The starting design was a nanobody (VHH) directed against Alba, an archaeal DNA/RNA-binding protein. Residues are numbered sequentially along each chain, not by an antibody convention.

Target sequence: MAEESQVMIGKKPVMNYVVACLTAFNSGAKRVVVKARGRSISRAVDVVELLRRAFLKDLNIEKIEIGTQEMSSPDRPKTNVSTIEISLTKKE

Starting design: QVQLQESGGGLVQAGGSLRLSCAASGTTVDDNLFGWYRQAPGKEREFVATIFGDVLPFYADSVKGRFTISRDNAKNTVYLQMNSLKPEDTAVYYCAVILKDDADVMYWGQGTQVTVSS

The two are predicted to dock like this:
Amino acid sequence: MAEESQVMIGKKPVMNYVVACLTAFNSGAKRVVVKARGRSISRAVDVVELLRRAFLKDLNIEKIEIGTQEMSSPDRPKTNVSTIEISLTKKE
Amino acid sequence: QVQLQESGGGLVQAGGSLRLSCAASGTTVDDNLFGWYRQAPGKEREFVATIFGDVLPFYADSVKGRFTISRDNAKNTVYLQMNSLKPEDTAVYYCAVILKDDADVMYWGQGTQVTVSS
Repeated sequence: MAEESQVMIGKKPVMNYVVACLTAFNSGAKRVVVKARGRSISRAVDVVELLRRAFLKDLNIEKIEIGTQEMSSPDRPKTNVSTIEISLTKKE
Repeated sequence: QVQLQESGGGLVQAGGSLRLSCAASGTTVDDNLFGWYRQAPGKEREFVATIFGDVLPFYADSVKGRFTISRDNAKNTVYLQMNSLKPEDTAVYYCAVILKDDADVMYWGQGTQVTVSS
């Protein structure tokens, strides 16, 4: 029984991630953290706004954190990828 | 052009059952998020149930265990089986779709009235 659940936004339709968030809350999670990198960042915002607009009107956006993830490999230059983490809670 | 047509509403006594249908054209029921919403007099429209791809259906807490959403891909139709109906289920029921490629737009049907008498 997790107090926090994480949803990593990838290439699947936005709806898959919306349903994942709903399922997490209905399974008892107190917080759902929507995470995304690079091109998926706009999709993460789409997921959160759709979740609030269509399903959970009183959803609380507790925190939005942006950052950078550095990626490197032996034969290639370092790359930096923008990140976002959106922390969601339901109001009591 | 996306069009949604609900049917199956009516008057039913408490404890009874109804099955709503939503026939879709201009989009497919197996590729997009279809759902049911309802609006009782004087209240805001509220979420009831949704179905998307191969993902398990999701329900509002108020209808869990009583309502079942399903789809028939060959008929391009989404259904809402409503069992153990209560007077508080009385509302206009709307079918809606959110397209996987444009989640900012919801398409709505015309609605079908469900009235549950005690």

All structures and outcomes described here were predicted by computation, not measured by experiment.

The nanobody sat against a largely helical, hydrophobic face of Alba. Its L33 and I98 lay against target M15, while L33, F47 and T50 gathered around target F55. In CDR2, F52 covered target P13, M15 and N16, and F58 reached target L22 and N26. Binder Y37 hydrogen-bonded to the backbone of target A54, and binder E44 formed a salt bridge with target K57.

## Candidate 1: L56R

The L56R variant was compared with the starting design, and its predicted binding was judged far worse. Binder L56, in CDR2, had only grazed target V19, yet with arginine there the complex could not be modelled reliably. A long, charged side chain may have been a poor match for this nonpolar surface. The starting design remained the working design.

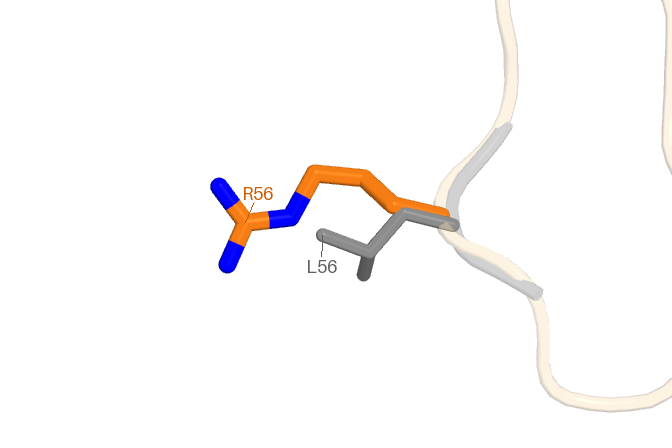
L56R laid onto the earlier design's pose, with the old side chain gray and the new one orange; target residues, blue in these close-ups, are too distant to be drawn here. Here and below, any dashes link polar atoms that lie close in one sampled model; a bond that most other predictions lack is treated as absent in the text.

## Candidate 2: L33Q

The L33Q variant looked, in prediction, like a worse binder than the working design. Binder L33, in CDR1, had rested against target M15 and F55, and the glutamine variant found no dependable placement. A polar amide probably gained little between these hydrophobic side chains to repay its loss of water. The mutation was dropped.

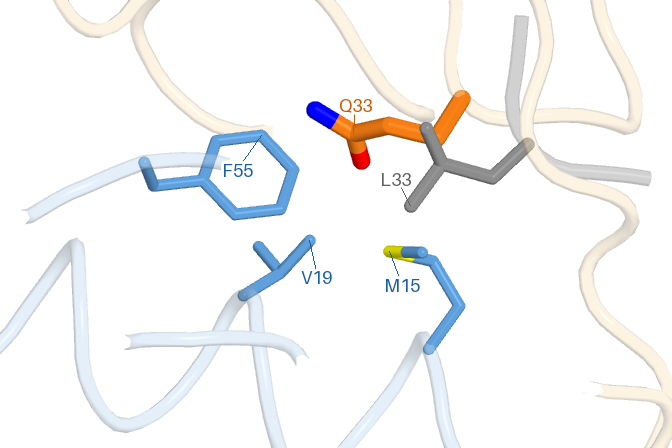
L33Q with target M15, V19 and F55.

## Candidate 3: L33A

With L33A installed, the nanobody was predicted to be a superior binder. Alanine kept the contact with target M15 but no longer reached F55. Binder I98 now met that ring, binder F52 gained target V19, and binder F58 gained target L56, although binder A103 lost a backbone hydrogen bond to target R53.

A small nonpolar residue apparently let its neighbors settle more closely, which the bulkier, polar glutamine may not have allowed. L33A entered the working design.

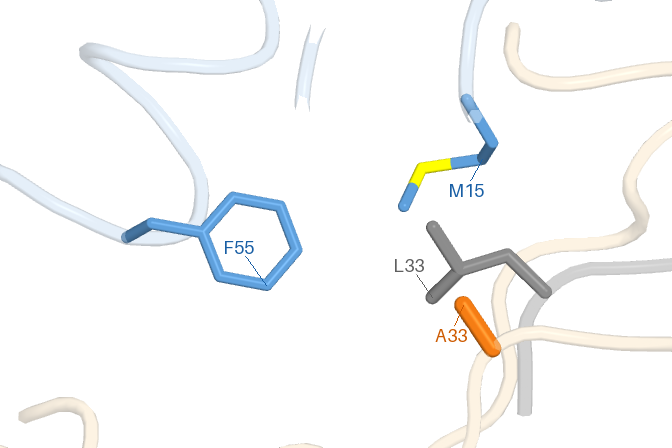
L33A with target M15 and F55.

## Candidate 4: F52I/I98L

The sequence containing F52I/I98L was predicted to bind far more loosely. Binder F52 had covered target M15, N16 and V19, while I98, in CDR3, had fitted against target M15, L50 and F55. No trustworthy pose emerged after the change. Both replacements were hydrophobic, suggesting that shape mattered, but their effects could not be separated. Neither was kept.

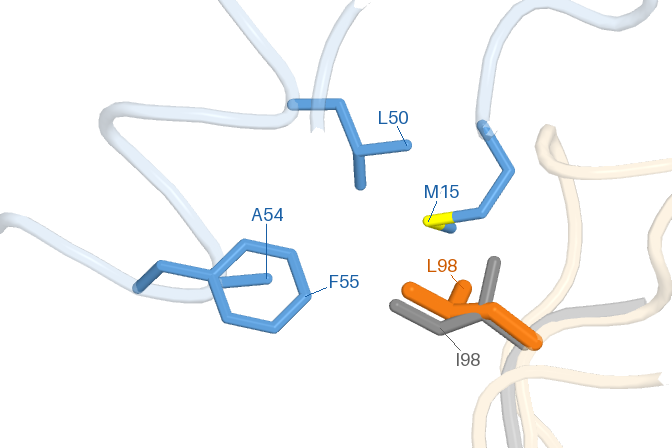
The I98L mutation with target M15, L50, A54 and F55.

## Candidate 5: F52L/D101L

When F52L/D101L was set against the working design, its computed binding was judged far worse. It removed the binder's F52 ring along with the charge of D101, a CDR3 residue that had only brushed target P13. The model could not place this variant with confidence. Losing the ring was a plausible cause, though D101L may have contributed, and both were discarded.

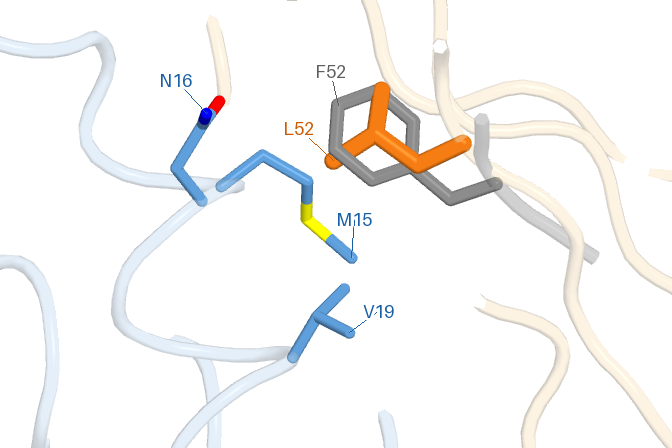
The F52L mutation with target M15, N16 and V19.

## Candidate 6: F52D

In the model, F52D looked like a far worse binder than the working design. The variant had no reliable pose, and this time the change at binder position 52 stood alone. A short, charged aspartate presumably could not replace a broad ring over target M15, N16 and V19. The result was consistent with both double mutants, and F52 stayed.

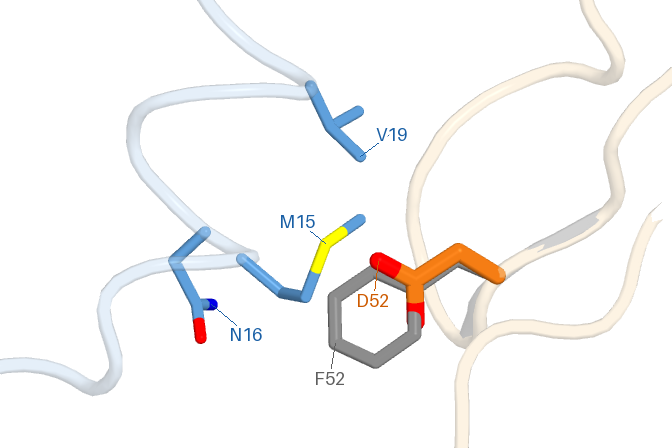
F52D laid onto the earlier design's pose, with target M15, N16 and V19.

## Candidate 7: K100Y

With K100Y in place, the nanobody was expected to prove a superior binder. In the working design, K100 of CDR3 had only skimmed target P13 and V14. Tyrosine lay against P13, M15 and N16, taking over the latter two from binder F52. Binder P57 gained a backbone hydrogen bond to target N26, while binder A103 lost its packing against target V14.

A flat side chain with a polar tip probably suited this mixed surface better than flexible lysine did. K100Y was carried forward.

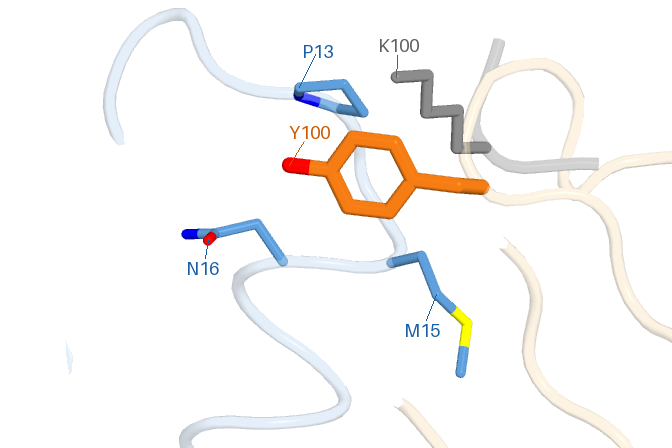
K100Y with target P13, M15 and N16.

## Candidate 8: A103S

The sequence containing A103S was predicted to bind about as tightly as the working design. Binder A103, in CDR3, had lightly touched target L50 and R53. Serine added equally faint contacts with target V14 and M15. Its small hydroxyl seemed to be tolerated without finding a useful partner, and the working design kept alanine.

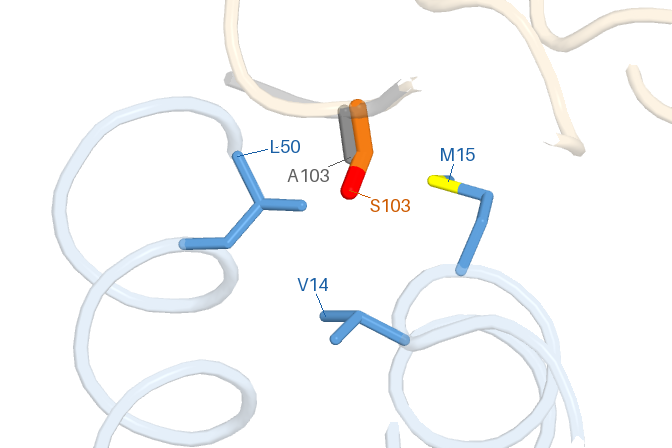
A103S with target V14, M15 and L50.

## Candidate 9: A103N

The A103N variant was weighed against the working design, and its predicted binding was judged far worse. Where alanine had made only glancing contacts, asparagine pressed against target V14 and formed a backbone hydrogen bond to target R53. Binder F52 regained target M15, but Y100 lost it, and the bond from binder P57 to target N26 disappeared.

The larger side chain may have shifted the nanobody, buying local contacts at the expense of others. It was not retained.

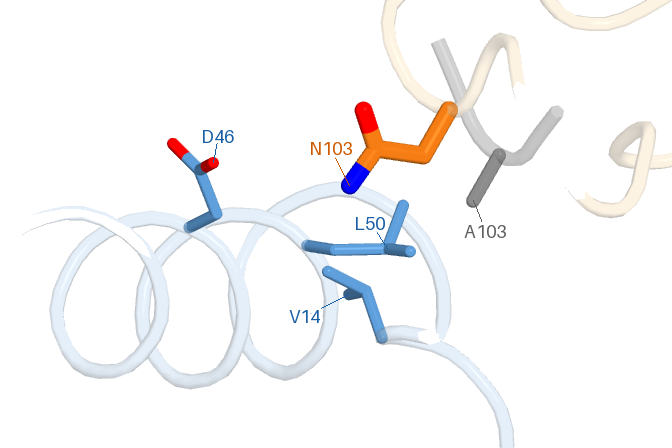
A103N with target V14, D46 and L50.

## Candidate 10: A103R

By prediction, A103R looked like a far worse binder than the working design. Alanine's light contacts with target L50 and R53 gave way to a complex too uncertain to interpret. Taken with serine and asparagine, this suggested that binder position 103 had room only for a small side chain. Alanine again remained.

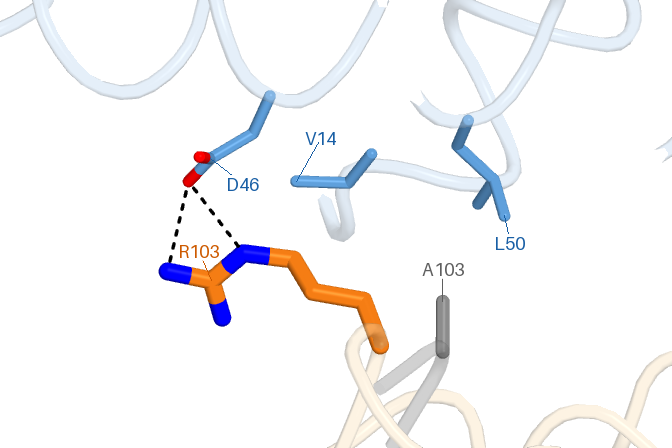
A103R with target V14, D46 and L50.

## Candidate 11: Y100L

With Y100L installed, the nanobody was predicted to be a markedly inferior binder. Leucine retained target P13 and M15 but left N16, and binder F52 returned to M15 and N16. Binder P57 lost its bond to target N26, while binder K64 gained one and moved away from the like charge of target K90.

Hydrophobic contact alone seemed insufficient at position 100, perhaps because leucine lacked tyrosine's reach and polar end. Y100 was kept.

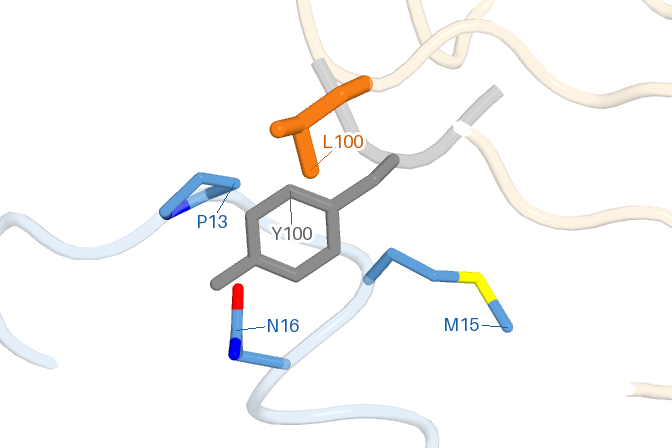
Y100L with target P13, M15 and N16.

## Candidate 12: P57R

The sequence containing P57R was predicted to bind more tightly. This CDR2 position hydrogen-bonded to target N26 through its backbone both before and after the mutation. Elsewhere, binder Y100 gained a hydrogen bond to target N16, and the salt bridge between binder E44 and target K57 was lost.

The arginine side chain made no evident new contact, so the benefit may have come from releasing proline's constraint on the loop. P57R joined the working design.

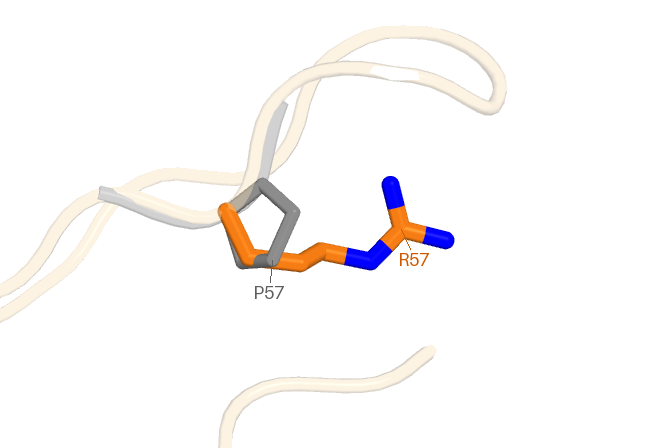
P57R, with no target residue near enough to be drawn.

## Candidate 13: Y100R

Compared with the working design, the Y100R variant was judged about equivalent in predicted binding. Arginine kept target P13 but gave up tyrosine's packing against M15 and N16 and its hydrogen bond to N16. Binder F52 picked up M15.

These contacts did not fully explain the tolerance. Arginine shares with tyrosine a long reach and a flat, hydrogen-bonding end, a combination that lysine and leucine lack, and this may have mattered. Tyrosine stayed in the working design.

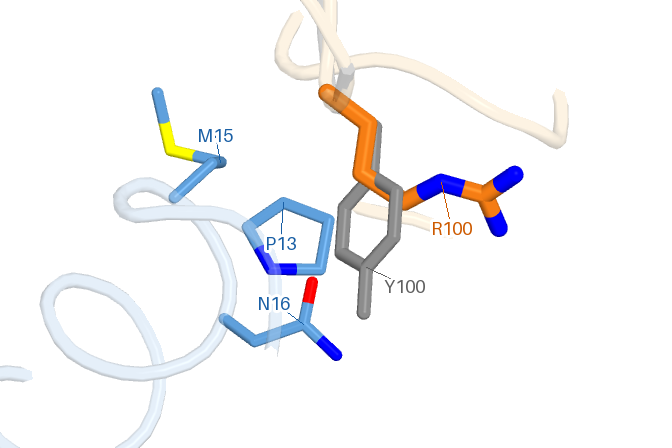
Y100R with target P13, M15 and N16.

## Candidate 14: L99I

The L99I variant looked like a far worse binder in the computed comparison. Binder L99, in CDR3, had only brushed target M15, and isoleucine made no consistent contact. Neighboring I98 also lost M15, although the salt bridge from binder E44 to target K57 returned. Branching close to the backbone may have distorted the loop that presented I98. The mutation was set aside.

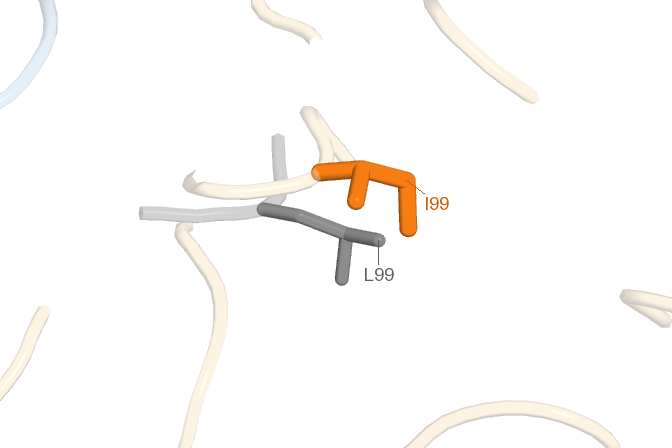
L99I, with no target residue near enough to be drawn.

## Candidate 15: L56G

With L56G introduced, the nanobody was expected to prove a far inferior binder. By this stage, binder L56 rested against target V19 and L22, and glycine held neither. Binder A33 lost target M15 and Y100 lost its bond to target N16, while the E44 salt bridge reappeared.

Together with L56R, this suggested that the position needed a nonpolar side chain of moderate size. Leucine was retained.

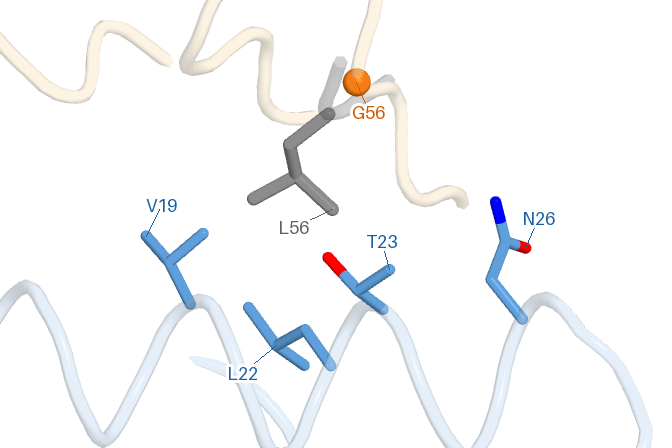
L56G with target V19, L22, T23 and N26.

## Candidate 16: A103S/V105K

The sequence containing A103S/V105K was predicted to bind more tightly. Binder S103 again added faint contacts with target V14 and M15 to those with L50 and R53. Neither valine nor lysine at binder position 105, in CDR3, engaged the target consistently, so the contacts did not explain the gain.

A103S alone had been neutral, which hinted at a role for V105K. However, that comparison preceded P57R, and V105K was never tried alone. Both mutations were carried forward together.

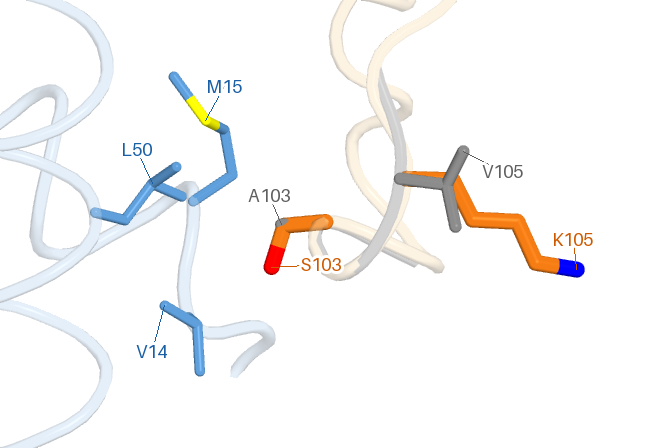
A103S/V105K with target V14, M15 and L50.

## The final design and its target

The best design combined L33A, P57R, K100Y, A103S and V105K. Its interface was modelled with confidence, and its predicted binding was far better than that of the starting design.

Final design: QVQLQESGGGLVQAGGSLRLSCAASGTTVDDNAFGWYRQAPGKEREFVATIFGDVLRFYADSVKGRFTISRDNAKNTVYLQMNSLKPEDTAVYYCAVILYDDSDKMYWGQGTQVTVSS

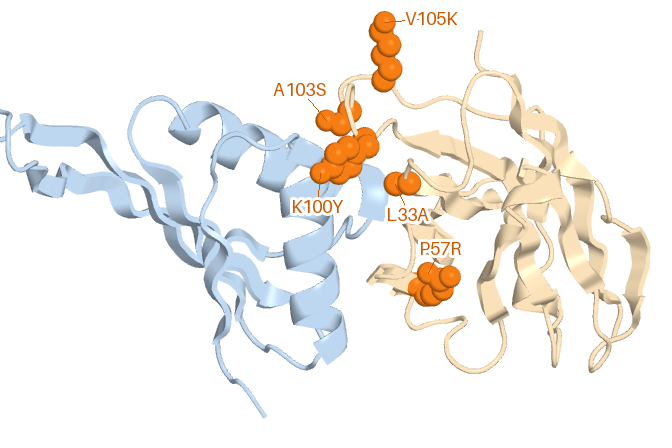
The whole final complex, with the target pale blue, the binder pale orange and side chains that differ from the start shown as orange spheres.

The predictions favored close hydrophobic packing around target M15 and F55, supplied by a small A33 together with I98, F47 and T50. Binder F52, L56 and F58 extended this coverage to target V19 and L22. Hydrogen bonds ran from binder Y37 to the backbone of target A54 and from the backbone of binder R57 to target N26. Beside target P13, binder position 100 did best with the long, flat-ended tyrosine or arginine. Position 103 suited alanine or serine, and arginine was preferred to proline at 57.

The salt bridge to target K57 appeared dispensable. The changes to avoid, by these predictions, were glutamine at binder position 33, loss of the ring at 52, arginine or glycine at 56, isoleucine at 99, leucine at 100, and anything as large as asparagine at 103.